The binder covers a mostly helical face of the ZW10 C-terminal helical domain-containing protein from Schizophora flies. Leucines, valines, a tryptophan and a phenylalanine make up a hydrophobic patch there, bordered by polar and charged side chains. A 64-residue minibinder lays two helices across it, with the second supplying most of the contacts.

Target sequence: MVGGILADISDPHSIGSRPFKLTRQCLRQLDVLKNVWRNVLPDSTYKQTFCDLLNDFCLDIMKRVLLLEDISTTVANELSELIEVILNVSPTLFKEKHEVLCVPCWMKLRQLKMILNASLQEITEQWCDGAGILTAHYKVDEIRHLIRALFQNTDRRASALAKIS

Starting binder, the first lead: SKERILAFVEREVKERYPGEEEFERIMSVIRRQHRAFFRKFRQAAAAVQGIELEPAQLAEIDRF

Predicted starting complex, target first:
């Protein structure tokens, strides 16, 4: 078959092992780069470069998740675990683990992991009528999309969506 | 982007290793490693949506 497979986009089944395998290989490839680039770049350049590499990778992952129209509970849990792999391994690429905070999308990625496992109430509480912590990294349209993708079209979902404006 | 990162790295390596032979040797390794990462990165991201990149799409990545 040529091109992508649409089954995972609208299917409550698993994302499978392939996204995890490729994500771990991508992170391992960054570790390979680390062993060479650390020795030939100044520390500040190394840090900035790896922040940029990780930011590009993490942004693309998040964009792909945000494009999913329907995310079953099973798939949401699996995507949350995949993000956790990224969150756990990426700090080891820096001289000091806290340097990973230089990655611009880092907090947005952490919040996405939380949203994927969250209830409607938890999301609306953290949006807090436009004044909550989610507003620092998410736009209205992104939160509304995630709610639509993660939750069935019920009165409870409609009430939650009304609070995200 | 991919090109901006390599341009930044190239400038820094040139300043530290101005000799042409050593600079080119180092940059040859860096470019190869960056391309391998970018290839894996694209495959990993596509896989989140259940998409498998075709050889032509991967070859496009390798041209940079």
């Amino acid at each position: 078959m040529v091109g992508g497979i649409l089954a995972d986009i609208s299917d409550p089944h698993s994302i499978g092992s392939r996204p995890f395998k490729l994500t771990r290989q991508c992170l391992r490839q960054l570790d390979v780069l680390k062993n060479v680039w650390r020795n030939v770049l100044p520390d500040s350049t190394y840090k900035q470069t790896f922040c940029d590499l990780l930011n590009d990778f993490c942004l693309d992952i998040m964009k792909r998740v945000l494009l999913l129209e329907d995310i079953s509970t099973t798939v949401a849990n699996e995507l949350s675990e995949l993000i956790e792999v990224i969150l756990n391994v990426s700090p080891t690429l820096f001289k000091e683990k806290h340097e990973v905070l230089c990655v611009p999308c880092w907090m947005k990625l952490r919040q996405l992991k939380m949203i994927l496992n969250a209830s409607l109430q938890e999301i609306t509480e953290q949006w807090c009528d436009g004044a909550g912590i989610l507003t620092a990294h998410y736009k209205v349209d992104e939160i509304r999309h995630l709610i639509r993708a993660l939750f069935q079209n019920t009165d409870r979902r409609a009430s939650a969506l009304a609070k995200i404006s | 982007s991919k090109e901006r990162i390599l341009a930044f790295v190239e400038r820094e390596v040139k300043e530290r290793y101005p000799g042409e032979e050593e600079f080119e040797r180092i940059m040859s390794v860096i470019r190869r490693q960056h391309r391998a990462f970018f290839r894996k990165f694209r495959q990993a991201a596509a896989a989140v949506q259940g998409i498998e990149l075709e050889p032509a799409q991967l070859a496009e990545i390798d041209r940079f």

All structures and binding outcomes here are computed predictions, not measurements.

## Variant 1: V9F

With V9F, binding is expected to fall sharply relative to the starting design. The binder's Val9, on helix 1, sits against the target's Trp37, Leu41 and Thr49. With phenylalanine there, the model cannot place the binder reliably. The likely reason is that a space suited to valine has no room for an aromatic ring.

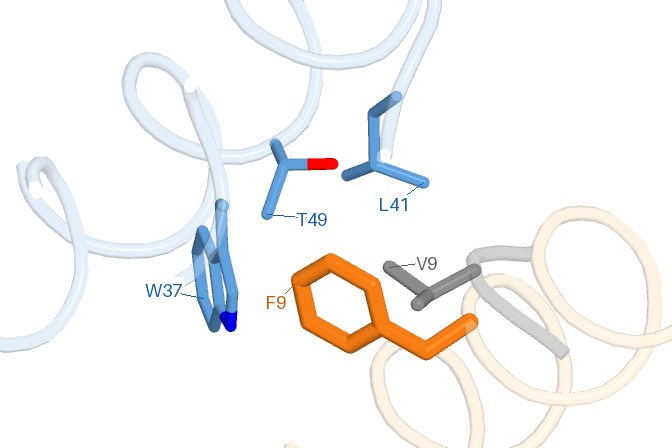
V9F, with the old side chain in gray, the new one in orange, and target residues Trp37, Leu41 and Thr49 in blue. In every panel, a dashed line is a polar contact in that particular model; only those that persist from model to model count as bonds in the text.

## Variant 2: A47V+V48L

For A47V+V48L, predicted affinity is far below that of the current lead. Both side chains, late in helix 2, reach more of the target: position 47 adds Arg18 and Leu22 to its contact with Pro19, and position 48 adds Pro19 and Ile61 to Arg64. Meanwhile the binder's Ala45 loses target Asp60, and its Phe37 loses target Leu33. The extra bulk may shift the helix, though neither mutation can be blamed alone.

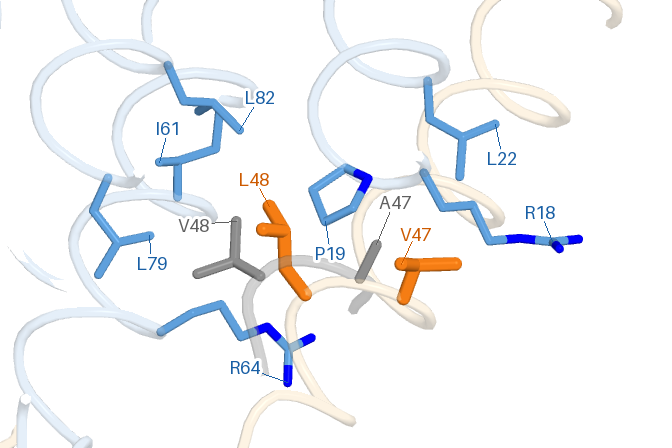
A47V+V48L, with target residues including Arg18, Pro19, Leu22, Ile61 and Arg64.

## Variant 3: R16S

According to the structural model, R16S greatly weakens binding. The binder's Arg16, at the end of helix 1, lies against target Val40 and hydrogen-bonds to the backbone of target Leu41. Serine is probably too short to do either, and no dependable binding mode emerges.

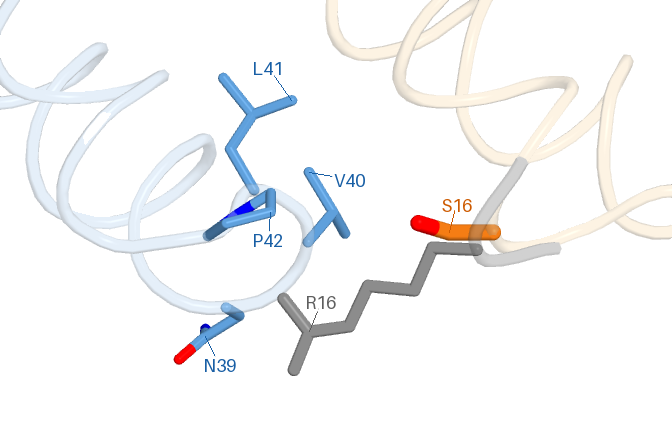
R16S beside target residues Asn39, Val40, Leu41 and Pro42.

## Variant 4: Q33L

Following Q33L, the modelled complex shows weaker binding. The binder's Gln33, on helix 2, touches the target's Leu33 and Val36 and hydrogen-bonds to its Trp37. Leucine keeps the packing and adds target Val32, but cannot make the hydrogen bond, and helix 1 loses some contacts too. Extra hydrophobic surface apparently does not make up for leaving the tryptophan without its polar partner.

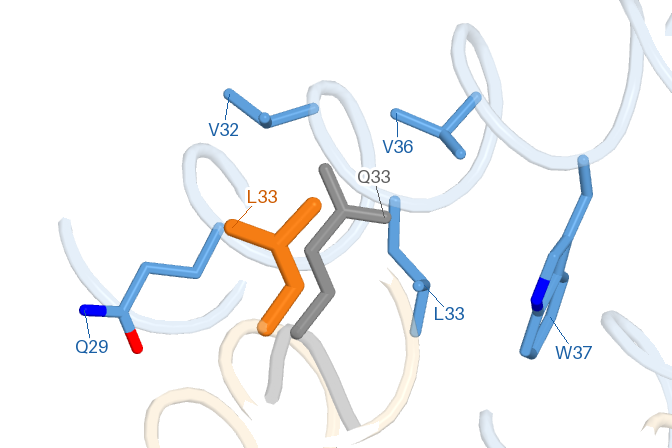
Q33L among target residues Gln29, Val32, Leu33, Val36 and Trp37.

## Variant 5: Q49T+E54D

Once Q49T+E54D is introduced, binding is expected to drop steeply. The binder's Gln49, at the end of helix 2, hydrogen-bonds to target Arg64. Threonine still touches that arginine and picks up target Leu68, but the bond is gone. Binder position 54 lies in a loop and makes no lasting target contact with either side chain. That points toward Q49T, although this pair cannot separate the two.

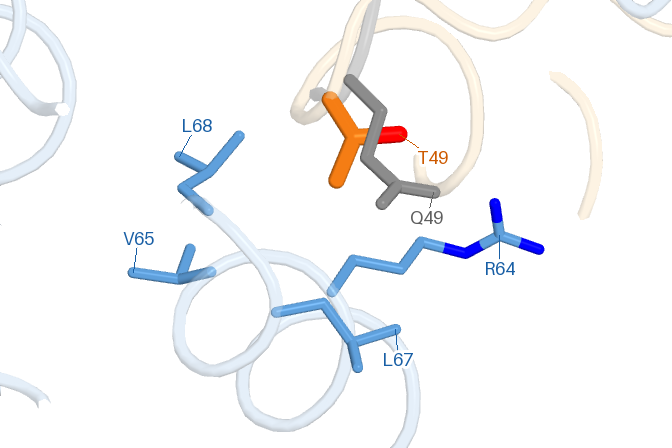
Q49T near target residues Arg64, Val65, Leu67 and Leu68.

## Variant 6: I30V+E54D

The computed affinity of I30V+E54D is much lower than the current lead's. The binder's Ile30, on helix 2, rests on target Trp37, and the variant has no trustworthy docked position. Removing a methyl group could loosen the fit against the indole, but the accompanying loop mutation may also contribute.

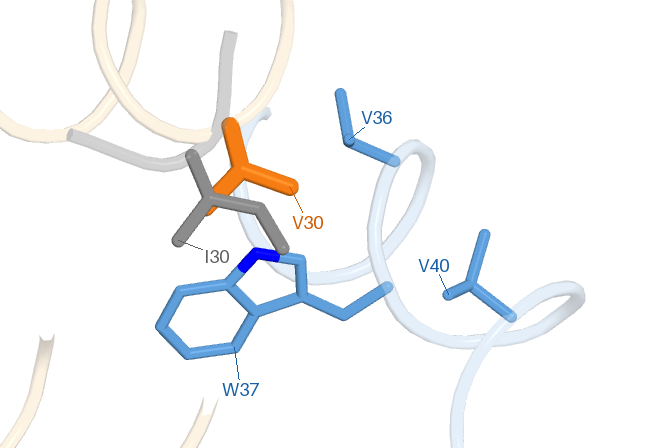
I30V with target residues Val36, Trp37 and Val40.

## Variant 7: S1Y

In the model, S1Y reduces binding severely. The binder's N-terminal Ser1 only grazes target Asp56, yet with tyrosine the placement of the whole binder becomes uncertain. So light a contact does not explain so large an effect.

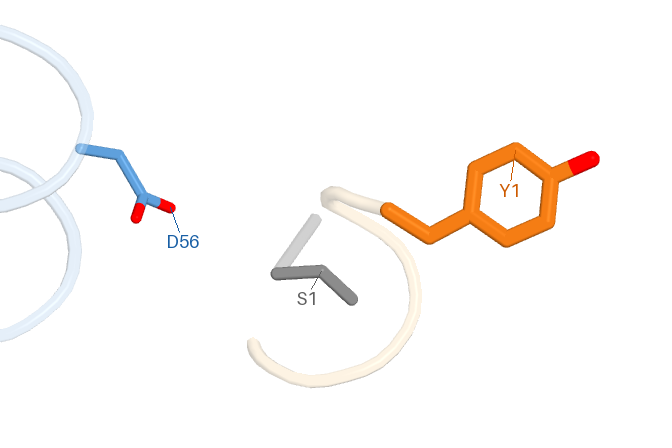
S1Y next to target Asp56.

## Variant 8: Q33I

After Q33I, the complex shows badly impaired predicted binding. Like leucine, isoleucine cannot replace the glutamine's hydrogen bond to target Trp37, but this time no convincing arrangement of the chains remains. Its branch at the beta carbon is less favorable in a helix and may fit poorly against the target's Leu33 and Val36.

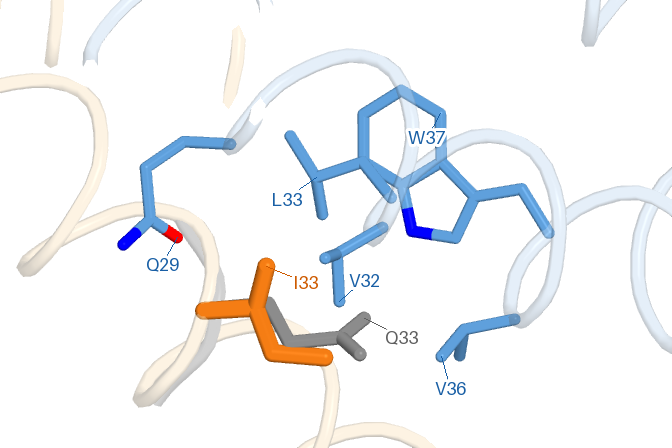
Q33I with target residues Gln29, Val32, Leu33, Val36 and Trp37.

## Variant 9: I30E

With I30E, binding is expected to be far weaker than in the current lead. A carboxylate replaces the hydrocarbon that covered target Trp37, and the model no longer settles on a complex. Burying a charge means stripping away its water, a cost this nonpolar patch probably cannot repay.

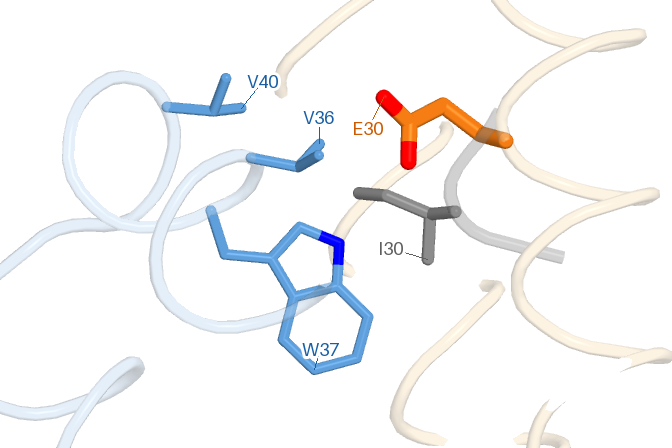
I30E beside target residues Val36, Trp37 and Val40.

## Variant 10: Q43F+A46Y

For Q43F+A46Y, predicted affinity is greatly reduced. On the binder's helix 2, Gln43 leans on target Leu22, while Ala46 only brushes target Arg64. The two aromatic rings may crowd this end of the interface, but there is no reliable structure to check, and their effects cannot be told apart.

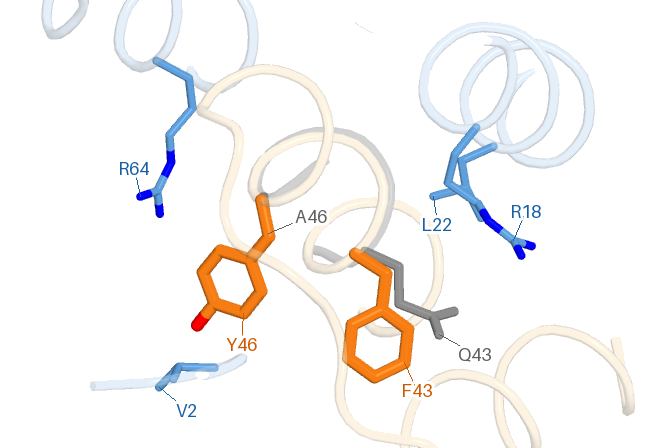
Q43F+A46Y with target residues Val2, Arg18, Leu22 and Arg64.

## Variant 11: V13G+Q33N

According to the model, V13G+Q33N causes a large loss of binding. The binder's Val13 has only glancing contact with the target's Val40 and Leu41, but glycine could destabilize helix 1. Asparagine keeps the amide at binder position 33 on a shorter arm, perhaps too short to reach target Trp37. Either could account for the poorly defined complex.

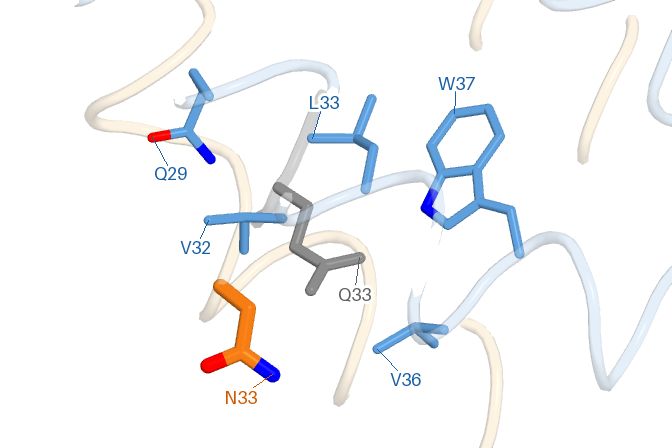
Q33N, with the variant laid onto the earlier design's pose, near target residues Gln29, Val32, Leu33, Val36 and Trp37.

## Variant 12: Q49T

Following Q49T alone, modelled binding is much weaker. Threonine touches the target's Arg64, Val65 and Leu68 but again lacks glutamine's hydrogen bond. The binder's Val48 also leaves target Arg64, and its Glu52 stops packing against target Arg18. A new bond from the backbone of binder Ile51 to target Arg64 evidently does not compensate. Q49T is thus enough for a large predicted loss without E54D.

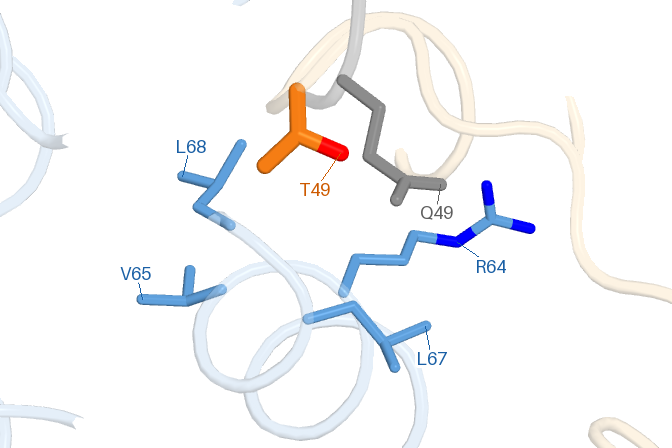
Q49T with target residues Arg64, Val65, Leu67 and Leu68.

## Variant 13: K40L

Once K40L is made, binding is expected to increase, and this variant becomes the current lead. The binder's Lys40, on helix 2, lay along the target's Gln25 and Cys26 and hydrogen-bonded to that glutamine. Leucine gives up the bond, keeps the packing and adds target Gln29, which also gains contacts with the binder's Phe37 and the backbone of its Gln33. The site seems to use mainly the hydrocarbon part of lysine, which leucine supplies without a charge to desolvate.

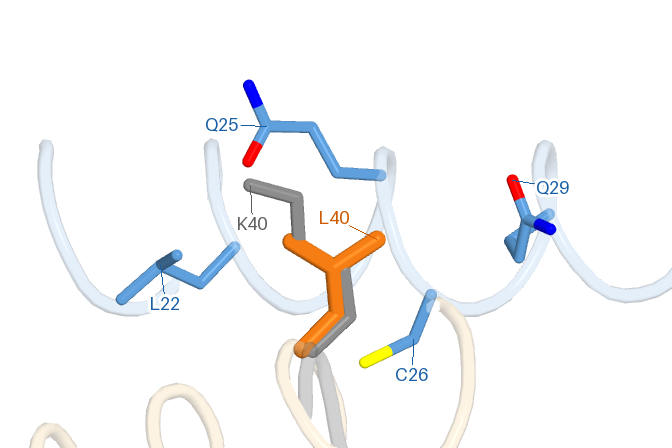
K40L among target residues Leu22, Gln25, Cys26 and Gln29.

## Variant 14: E54T

With E54T added to the K40L design, predicted affinity roughly matches the current lead's. Neither glutamate nor threonine at this binder loop position holds a contact with the target, so the charge appears dispensable. The mutation is not kept.

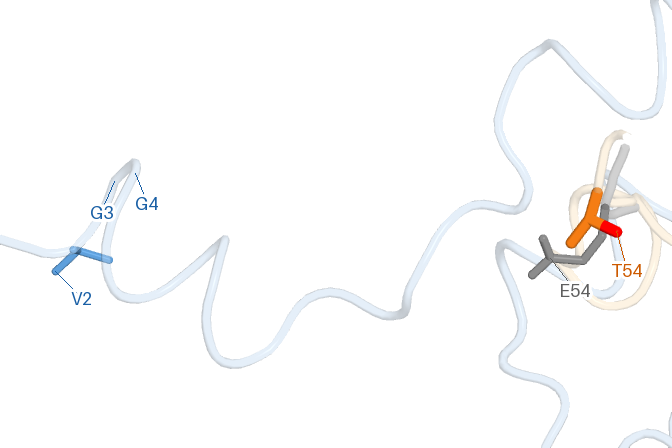
E54T with target residues Val2, Gly3 and Gly4.

## Variant 15: A45M

The model indicates that A45M decreases binding. In the current lead, the binder's Ala45 sits against target Asp60. Methionine extends to the target's Phe57, Ile61 and Arg64 as well, but binder Phe41 loses target Asp56 and binder Val48 loses target Arg64. The longer side chain may win its contacts at its neighbors' expense, and alanine stays.

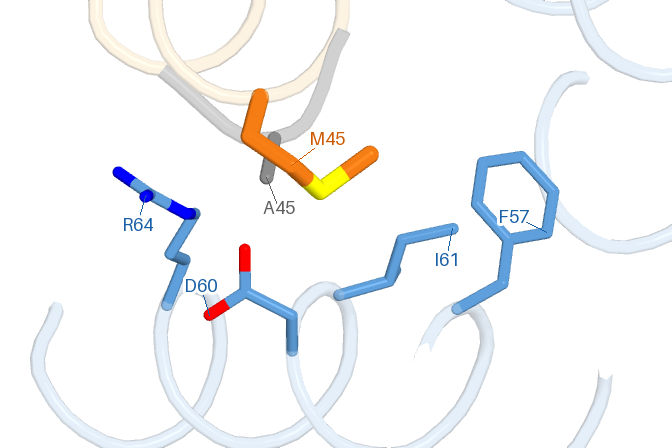
A45M against target residues Phe57, Asp60, Ile61 and Arg64.

## Variant 16: A36Q

After A36Q, the complex shows essentially unchanged predicted binding. The binder's Ala36 touches target Gln29, and glutamine hydrogen-bonds to it instead. A salt bridge also appears between binder Arg42 and target Asp60. These polar interactions may do little more than replace bonds to water, and the current lead is retained.

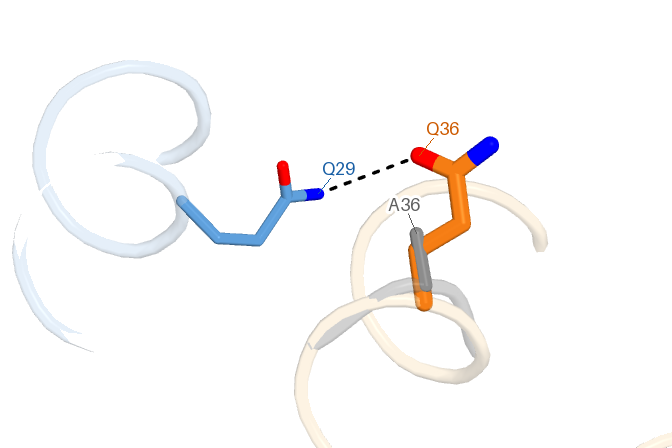
A36Q beside target Gln29.

## Variant 17: F41A+F64D

With F41A+F64D, binding is expected to improve, and both mutations join K40L in the current lead. The binder's Phe41 lay across the target's Asp56, Phe57 and Asp60, a rather acidic setting for a nonpolar ring. Alanine touches only Phe57, while the binder's Phe38 now reaches the target's Leu53 and Asp56. Some contacts with target Gln29 are lost, as is a hydrogen bond from binder Ser1 to target Asp56.

Removing the ring may let helix 2 seat better. The binder's C-terminal residue 64 has no persistent target contact before or after, but F64D could act indirectly, so the credit belongs to the pair.

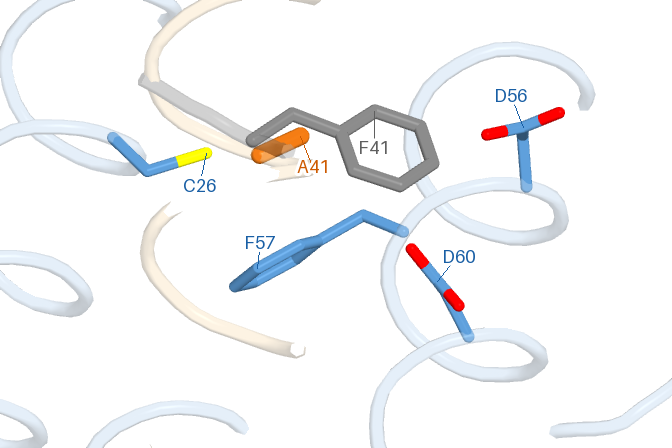
F41A with target residues Cys26, Asp56, Phe57 and Asp60.

## Variant 18: V48I

For V48I, computed affinity is about level with the current lead's. The binder's Val48 contacts the target's Arg64 and Val65, and isoleucine additionally reaches its Ile61 and Leu79. The extra methyl group seems to be accommodated without benefit, so valine remains.

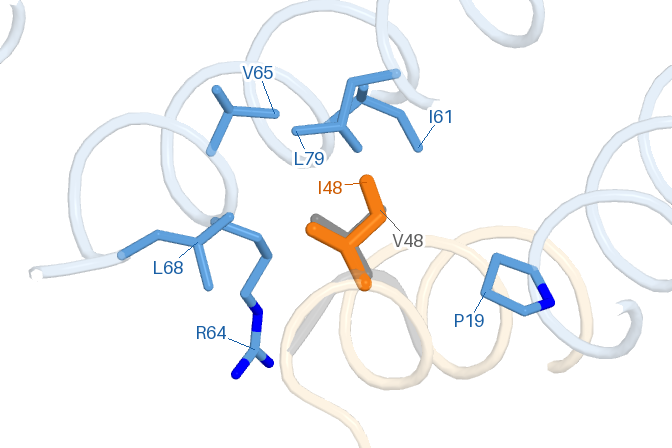
V48I with target residues including Ile61, Arg64, Val65 and Leu79.

## The overall best design and what the target favors

The best design carries K40L+F41A+F64D. It is predicted to bind far better than the start, and its interface is modelled with confidence.

Final sequence: SKERILAFVEREVKERYPGEEEFERIMSVIRRQHRAFFRLARQAAAAVQGIELEPAQLAEIDRD

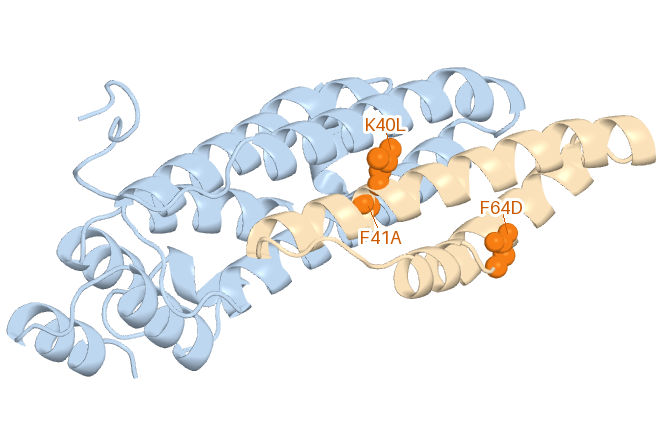
The whole final complex, with the target in pale blue, the binder in pale orange, and side chains that differ from the start as orange spheres.

Around the target's Trp37, Val40 and Leu41, the predictions favor a closely fitted set of binder residues: a compact Val9, a nonpolar Ile30, an Arg16 long enough to reach the target backbone, and a Gln33 that hydrogen-bonds to the tryptophan. At the far end of the site, they favor the binder's Gln49 as a partner for target Arg64.

Between these, the binder's Phe37 and Phe38 cover target Leu53 and its surroundings, and its Arg42 forms salt bridges with target Asp56 and Asp60, though no variant tests those positions. Here the predictions prefer leucine to lysine at binder position 40, alanine to methionine at 45, and alanine at 41 when paired with aspartate at 64.

They disfavor aromatic rings at binder positions 1 and 9 or at 43 and 46 together, a negative charge at 30, joint enlargement of 47 and 48, and loss of the hydrogen-bonding side chains at 16, 33 and 49. A36Q, V48I and E54T make little difference. On this surface, predicted binding seems to depend more on side chains of suitable size and polarity than on touching more of the target.